# A nanobody against the UPF0434 protein EPN30_04900

The target is EPN30_04900, a UPF0434 protein from Actinomycetota, or possibly one domain of it. The site spans helices, a strand and loops, mixing hydrophobic and charged side chains.

Target sequence: MTLDPKLLEILVCPIDKGELIYIPEEETLYNPRLKRRYFIRQNIPIMLVDESQVVDDTEHERLMALSKSS

Starting nanobody: EVQLVESGGGVVQPGGSLRLSCAASGFTISDFNLYWYRQAAGIERELIASILFFGSTDYVDSVKGRFTISRDNSENTMYLQMNSLRAEDTGLYYCARSEYRYVGYSDDYLYWGQGTLVTVSS

Co-folded model of the target and the binder:
């Protein structure tokens, strides 16, 4: 894990202010409520709506499977 | 496949101690937030202690100073050391896991063990 874990306590989605799920395999902070992924570049979260991506249902299920399993 | 199995419950006199264990399988405990809850008869389950995936711990006031949550990542097991037990600590004790890896705190959906009974009686 390259992201500082204490950052996860304070990072929220800029749209709904809700919690994000860190998915290290995908360098992603994910909002499962809005199906929106924010990217991490060089250990820096890009918390900008314009730089984020809404994913389809297939990609959502794939990211959710990663986030629930070790 | 995800399993949490509590053990170590029993009958103890007031002022006594017990150590509860929560053996986990199907996941790596250091990736998830872990919790101890308890439930007395006729009352909803109460969160009593937490240990977040990065090691931070917290307790409700009623057990603070008496109970200690810990984990052994190499044994994939969480513990609750309970000291200075009181009659009001009687109940079923459950361990629980967060739904997602690497989430900051607090979950709406938890995976639960089956519980271990603690009875504090004179």
């Amino acid at each position: 894990m390259t992201l500082d874990p204490k950052l996860l306590e304070i990072l929220v989605c800029p749209i709904d202010k809700g919690e994000l799920i860190y998915i290290p395999e995908e360098e992603t902070l994910y909002n499962p409520r809005l199906k929106r992924r924010y990217f991490i570049r060089q250990n820096i979260p890009i918390m900008l709506v314009d730089e984020s991506q809404v994913v389809d249902d297939t990609e959502h299920e794939r990211l959710m499977a990663l986030s629930k399993s070790s | 496949e995800v399993q949490l199995v509590e053990s170590g419950g029993g009958v103890v006199q007031p002022g006594g101690s017990l150590r509860l264990s929560c053996a986990a399988s199907g996941f790596t405990i250091s990736d998830f937030n872990l919790y101890w809850y308890r439930q007395a008869a006729g009352i909803e389950r109460e969160l009593i202690a937490s240990i977040l995936f990065f090691g931070s711990t917290d307790y409700v006031d009623s057990v603070k100073g008496r109970f200690t949550i810990s984990r052994d990542n190499s044994e994939n097991t969480m513990y609750l050391q309970m000291n200075s037990l009181r009659a009001e600590d009687t109940g079923l004790y459950y361990c629980a896991r967060s739904e997602y890896r690497y989430v900051g705190y607090s979950d709406d959906y938890l995976y639960w063990g089956q519980g271990t009974l603690v009875t504090v009686s004179s």

All structures and binding outcomes here are computed, not measured. Each variant makes substitutions in the template, the best nanobody so far.

Initially, the nanobody's CDR1 loop meets the target's C-terminal end, CDR2 lies against target Pro5, Leu8 and Glu9, and CDR3 reaches from target Glu19 to Lys68.

## CDR3 and the CDR2 phenylalanines

With tryptophan in place of Arg97 and lysine in place of Val103, predicted binding is severely impaired. Arg97 only grazes target Lys68, while Val103 rests against target Glu19. Lysine might seem suited to that acid, but the variant has no reliable placement, so contacts cannot explain the loss.

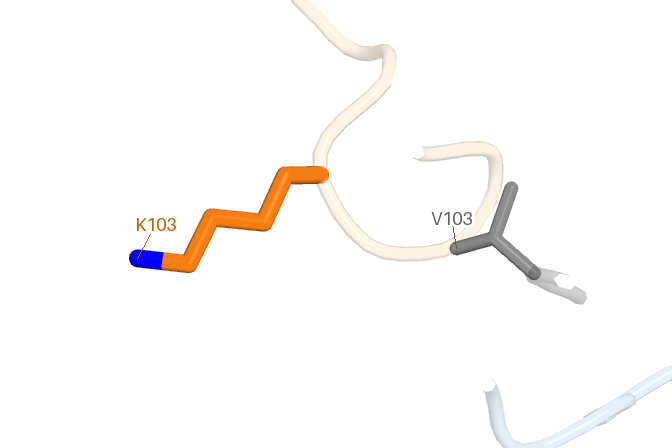
Lysine (orange) in place of Val103 (gray), with the template overlaid on the new pose and no target residue (otherwise blue) near enough to draw. Each close-up shows one of several predicted models, with close polar atoms joined by dashes; the description keeps to bonds found in a majority of the models.

Tyrosine in place of both Phe54 and Arg101, with asparagine in place of Val103, probably makes a much worse binder, by prediction. The new geometry is uncertain. Tyrosine cannot reproduce Arg101's salt bridge to target Glu25, which is one possible cost.

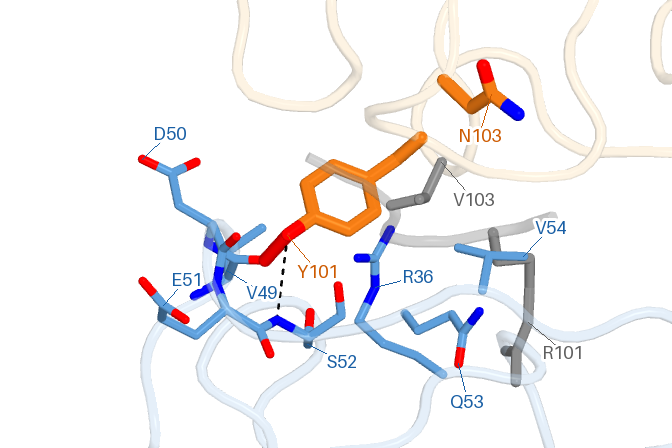
Tyr101 and Asn103 near target Arg36 and Val49 through Val54, with the template overlaid.

Next come methionine in place of Phe53 and tryptophan in place of Arg101; modelled binding drops steeply. Phe53 normally touches target Met1, Pro5 and Leu8. The charge at binder position 101 is again removed, but without a dependable complex neither substitution can be singled out.

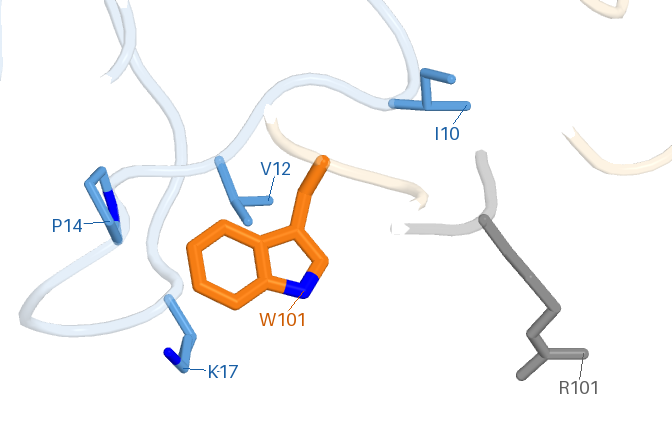
Trp101 near target Ile10, Val12, Pro14 and Lys17, with the template overlaid.

Asparagine in place of Asp31, methionine in place of Phe53 and isoleucine in place of Val103 together seem favorable to predicted binding. This variant becomes the template. Where valine touched target Glu19, Ile103 meets target Leu8 and Tyr22 and forms a backbone-to-backbone hydrogen bond with Leu20. Met53 also settles against target Tyr22, and Asn31 hydrogen-bonds to the backbone of target Ser70.

Better matching of hydrophobic surfaces plausibly helps, although the three substitutions share the credit. Met53's presence here suggests that Trp101 was the previous variant's greater problem.

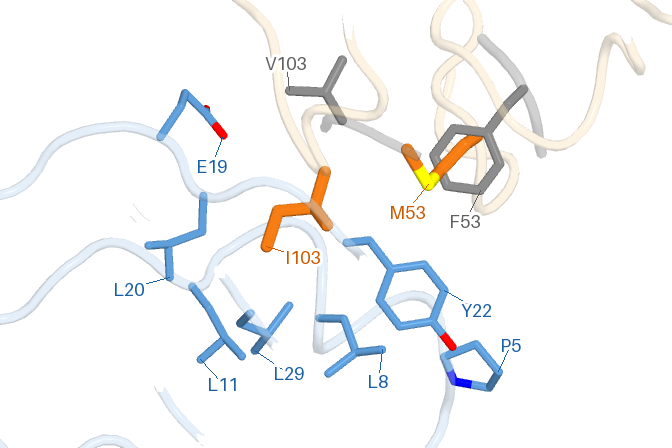
Ile103 and Met53 among target Leu8, Glu19, Leu20 and Tyr22.

## Around the target's strand and C-terminal helix

With methionine in place of Phe27, glycine in place of Arg97 and phenylalanine in place of Tyr100, binding is expected to be greatly reduced. The first two positions scarcely reach the target, whereas Tyr100 lies against target Ile21, Met64, Ser67 and Lys68. No trustworthy arrangement emerges; the missing hydroxyl or altered loop support could be responsible.

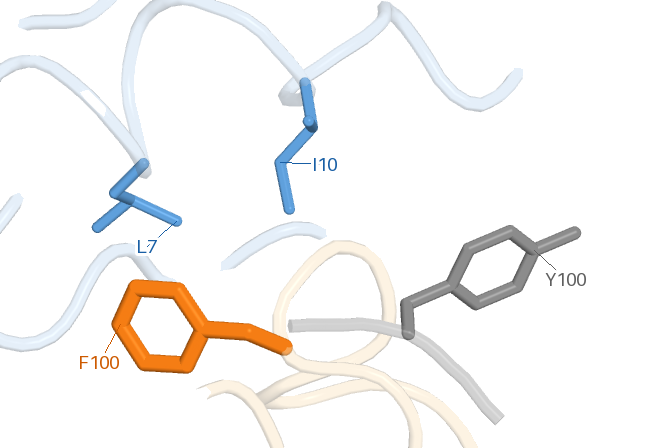
Phe100 near target Leu7 and Ile10, with the template overlaid.

Tryptophan in place of both Phe54 and Tyr102, plus asparagine in place of Arg101, is a large predicted regression from the template. Asn101 keeps the backbone hydrogen bonds with target Tyr22 and Ser67 but loses the Glu25 salt bridge and contact with Pro24 and Ser70. Trp54 loses target Lys6, while Trp102 adds target Pro32. The extra aromatic surface apparently fails to offset these losses.

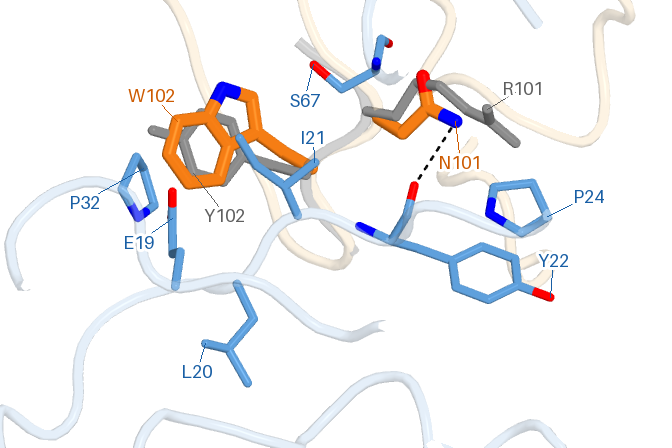
Asn101 and Trp102 beside target Glu19 through Tyr22, Pro24, Pro32 and Ser67.

Predicted binding with glutamine in place of Tyr100, methionine in place of Arg101 and leucine in place of Tyr105 is badly impaired. Tyr105 only brushes target Glu19, so losing the ring and charge of the other two residues seems the likelier cause. The variant's own contacts are unresolved.

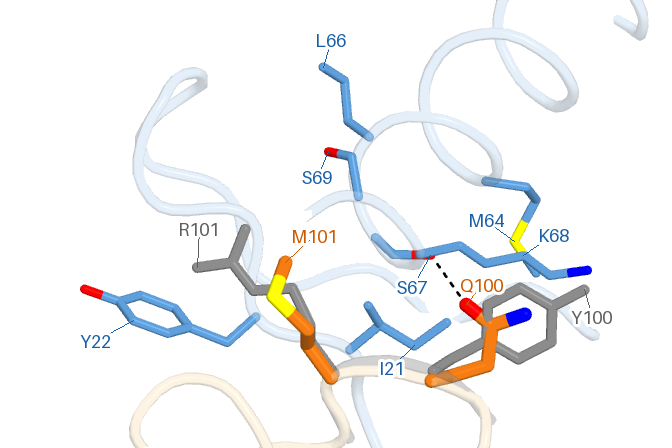
Met101 and Gln100 near target Ile21, Tyr22, Met64, Ser67 and Lys68.

Tryptophan in place of Ser56 and methionine in place of Tyr102 probably give a worse binder, as computed. Ser56's hydrogen bond to target Glu9 gives way to simple contact, though Trp56 bonds to the backbone of target Lys6. Met102 retains target Glu19 and Ile21 but loses Leu20. A small hydroxyl may suit the acid better, or a ring may cover the strand better.

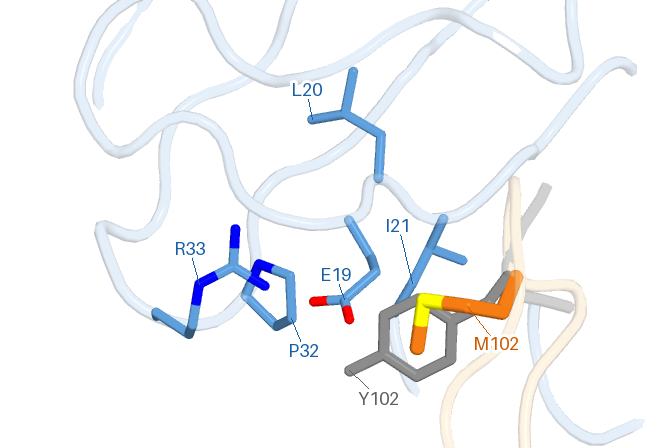
Met102 beside target Glu19, Leu20, Ile21, Pro32 and Arg33.

Next are tryptophan in place of Ile103 and arginine in place of Tyr105; modelled binding falls sharply. The nanobody cannot be positioned with confidence. Tryptophan may be too bulky for the space isoleucine occupies beside target Leu8 and Tyr22, though the arginine could also contribute.

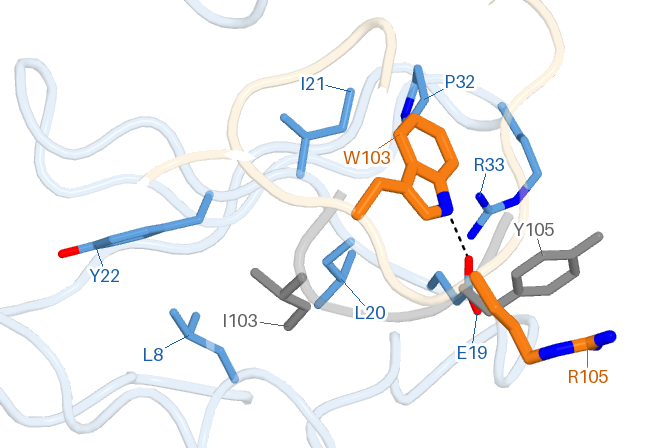
Trp103 and Arg105 near target Leu8, Glu19, Leu20 and Tyr22.

Asparagine in place of Arg97 and leucine in place of Tyr100 appear strongly unfavorable to predicted binding. No convincing complex results. Leucine is hydrophobic but may lack tyrosine's reach between target Ile21 and Met64, and Arg97 may support the loop despite hardly touching the target.

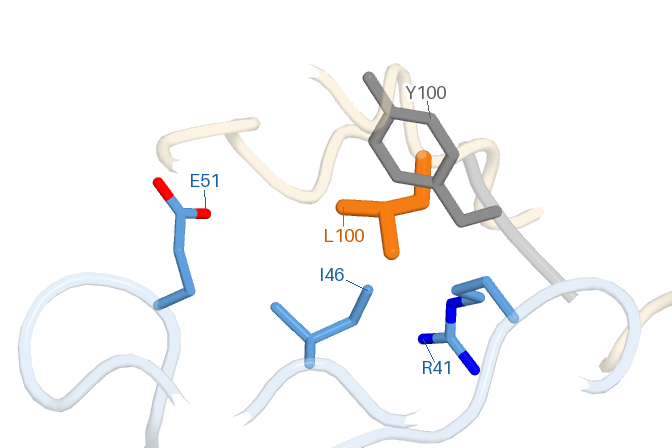
Leu100 near target Arg41, Ile46 and Glu51, with the template overlaid.

## CDR2 and the base of CDR3

With leucine in place of Phe27, isoleucine in place of Phe54 and proline in place of Ser56, expected binding is much reduced. Phe54 spans target Pro5, Lys6, Leu8, Glu9 and Tyr22, of which isoleucine retains only Leu8 and Glu9. Proline cannot donate serine's hydrogen bond to target Glu9, and Asn31 loses its bond to target Ser70. Leu27 stays peripheral. Thinner coverage of the target's N-terminal helix is a plausible explanation.

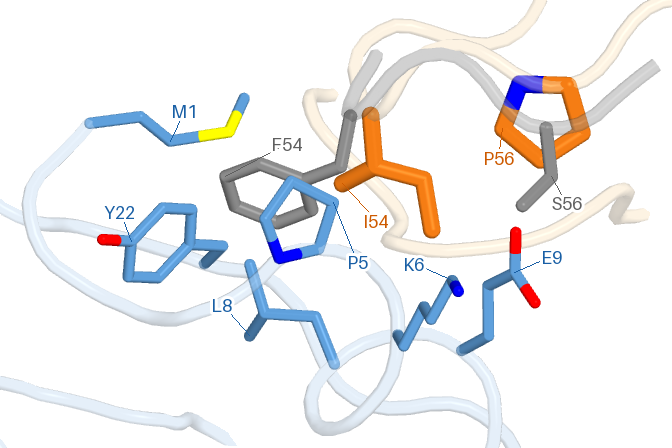
Ile54 and Pro56 beside target Pro5, Lys6, Leu8, Glu9 and Tyr22.

Asparagine in place of Ser98 and lysine in place of Glu99 bring a predicted improvement, and both enter the template. Position 98 has no persistent target contact before or after. Lys99 still touches target Lys68, but replaces a salt bridge with neighboring positive charges. Binder Ser106 gains contact with target Glu19, perhaps through a loop adjustment, but the contacts do not readily explain the gain.

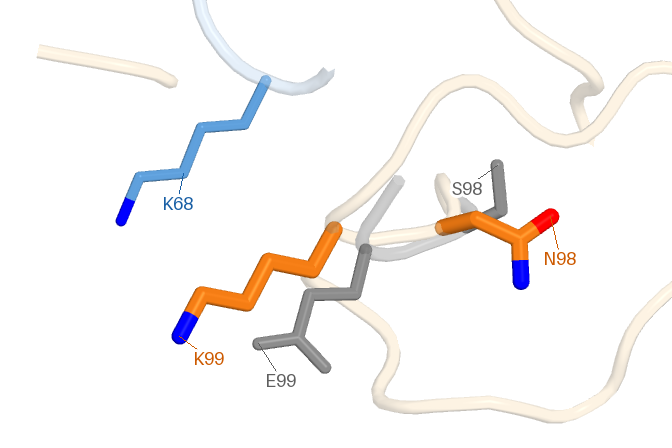
Lys99 and Asn98 near target Lys68.

## Across the three loops

Predicted binding with aspartate in place of Asn31 and valine in place of Ile103 is severely impaired. Both restore starting residues, and the placement becomes unreliable. In the template, Asn31 bonds to the backbone of target Ser70, while Ile103 nestles against target Leu8, Leu20 and Tyr22. Either the neutral amide or the extra carbon could matter.

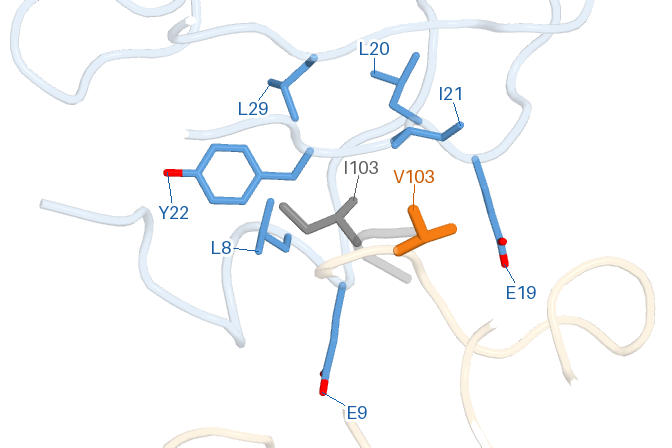
Val103 near target Leu8, Leu20, Tyr22 and Leu29.

Tyrosine in place of Phe32, valine in place of Phe54 and histidine in place of Tyr102 probably yield a far worse binder, by prediction. Phe32 touches target Lys68, Phe54 covers the target's N-terminal helix, and Tyr102 lies over target Glu19 and Ile21. Smaller side chains at the latter two positions may sacrifice coverage, but the new structure is too uncertain to tell.

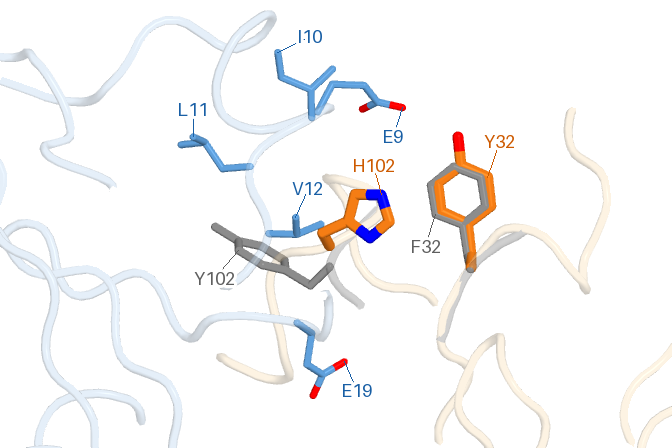
His102 and Tyr32 near target Glu9 through Val12 and Glu19, with the template overlaid.

With alanine in place of Gly55 and arginine in place of Tyr100, binding is expected to be far weaker. Gly55 merely skirts target Lys6 and Glu9. Arginine removes a ring and could put another positive charge near target Lys68, although no credible pose is available to check this.

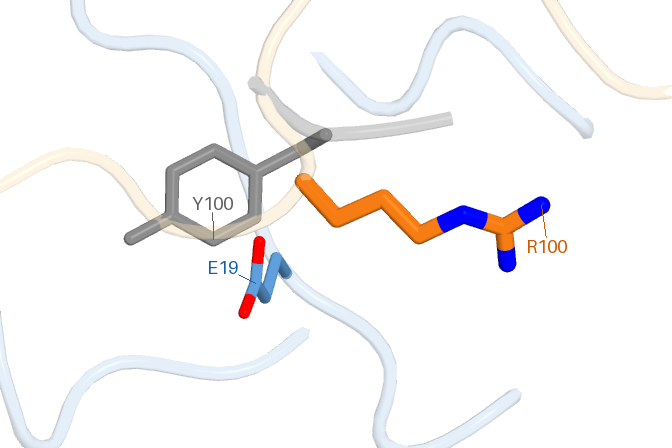
Arg100 near target Glu19, with the template overlaid.

Phenylalanine in place of Met53, glutamate in place of Lys99 and valine in place of Ile103 amount to a large computed regression. The salt bridge to target Lys68 returns, and Phe53 and Val103 keep their predecessors' partners. However, binder Phe54 loses target Lys6, Tyr22 and its hydrogen bond to Glu9, while Gly104 gains a bond to target Glu19. The cost may therefore lie in disturbing an unchanged neighbor.

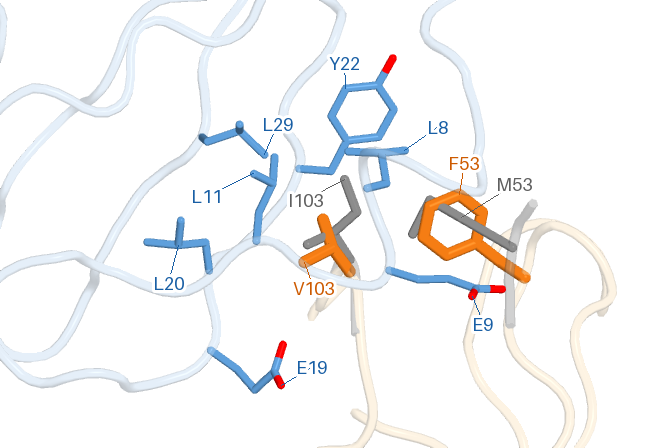
Val103 and Phe53 among target Leu8, Glu9, Leu20 and Tyr22.

## The whole interface

The best design carries Asn31, Met53, Asn98, Lys99 and Ile103. It is predicted to bind far better than the starting nanobody, with moderate confidence in its modelled interface.

Final nanobody: EVQLVESGGGVVQPGGSLRLSCAASGFTISNFNLYWYRQAAGIERELIASILMFGSTDYVDSVKGRFTISRDNSENTMYLQMNSLRAEDTGLYYCARNKYRYIGYSDDYLYWGQGTLVTVSS

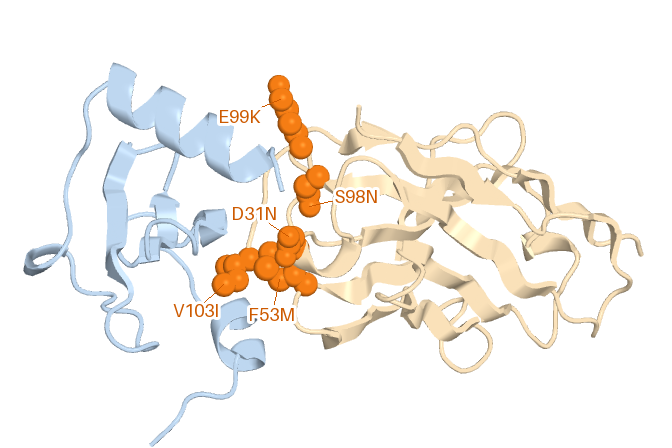
The final complex, with the target pale blue, the nanobody pale orange and substituted side chains as orange spheres.

The predictions favor a CDR3 that follows the target's strand through backbone hydrogen bonds. Its preferred side chains are tyrosine at 100 against target Ile21 and Met64, arginine at 101 reaching target Glu25, tyrosine at 102 over target Glu19 and Ile21, and a medium-sized hydrophobe, isoleucine, at 103 against target Leu8, Leu20 and Tyr22.

In CDR2, they favor flexible methionine at 53 beside target Tyr22, phenylalanine at 54 across the N-terminal helix, and a small hydrogen-bond donor at 56 for target Glu9. Asn31 and the Asn98–Lys99 pair are also worth retaining.

Every variant combines substitutions, so these individual preferences remain inferences. The predictions argue most consistently against replacing binder Phe54, Tyr100, Arg101 or Tyr102, or making Ile103 larger or smaller.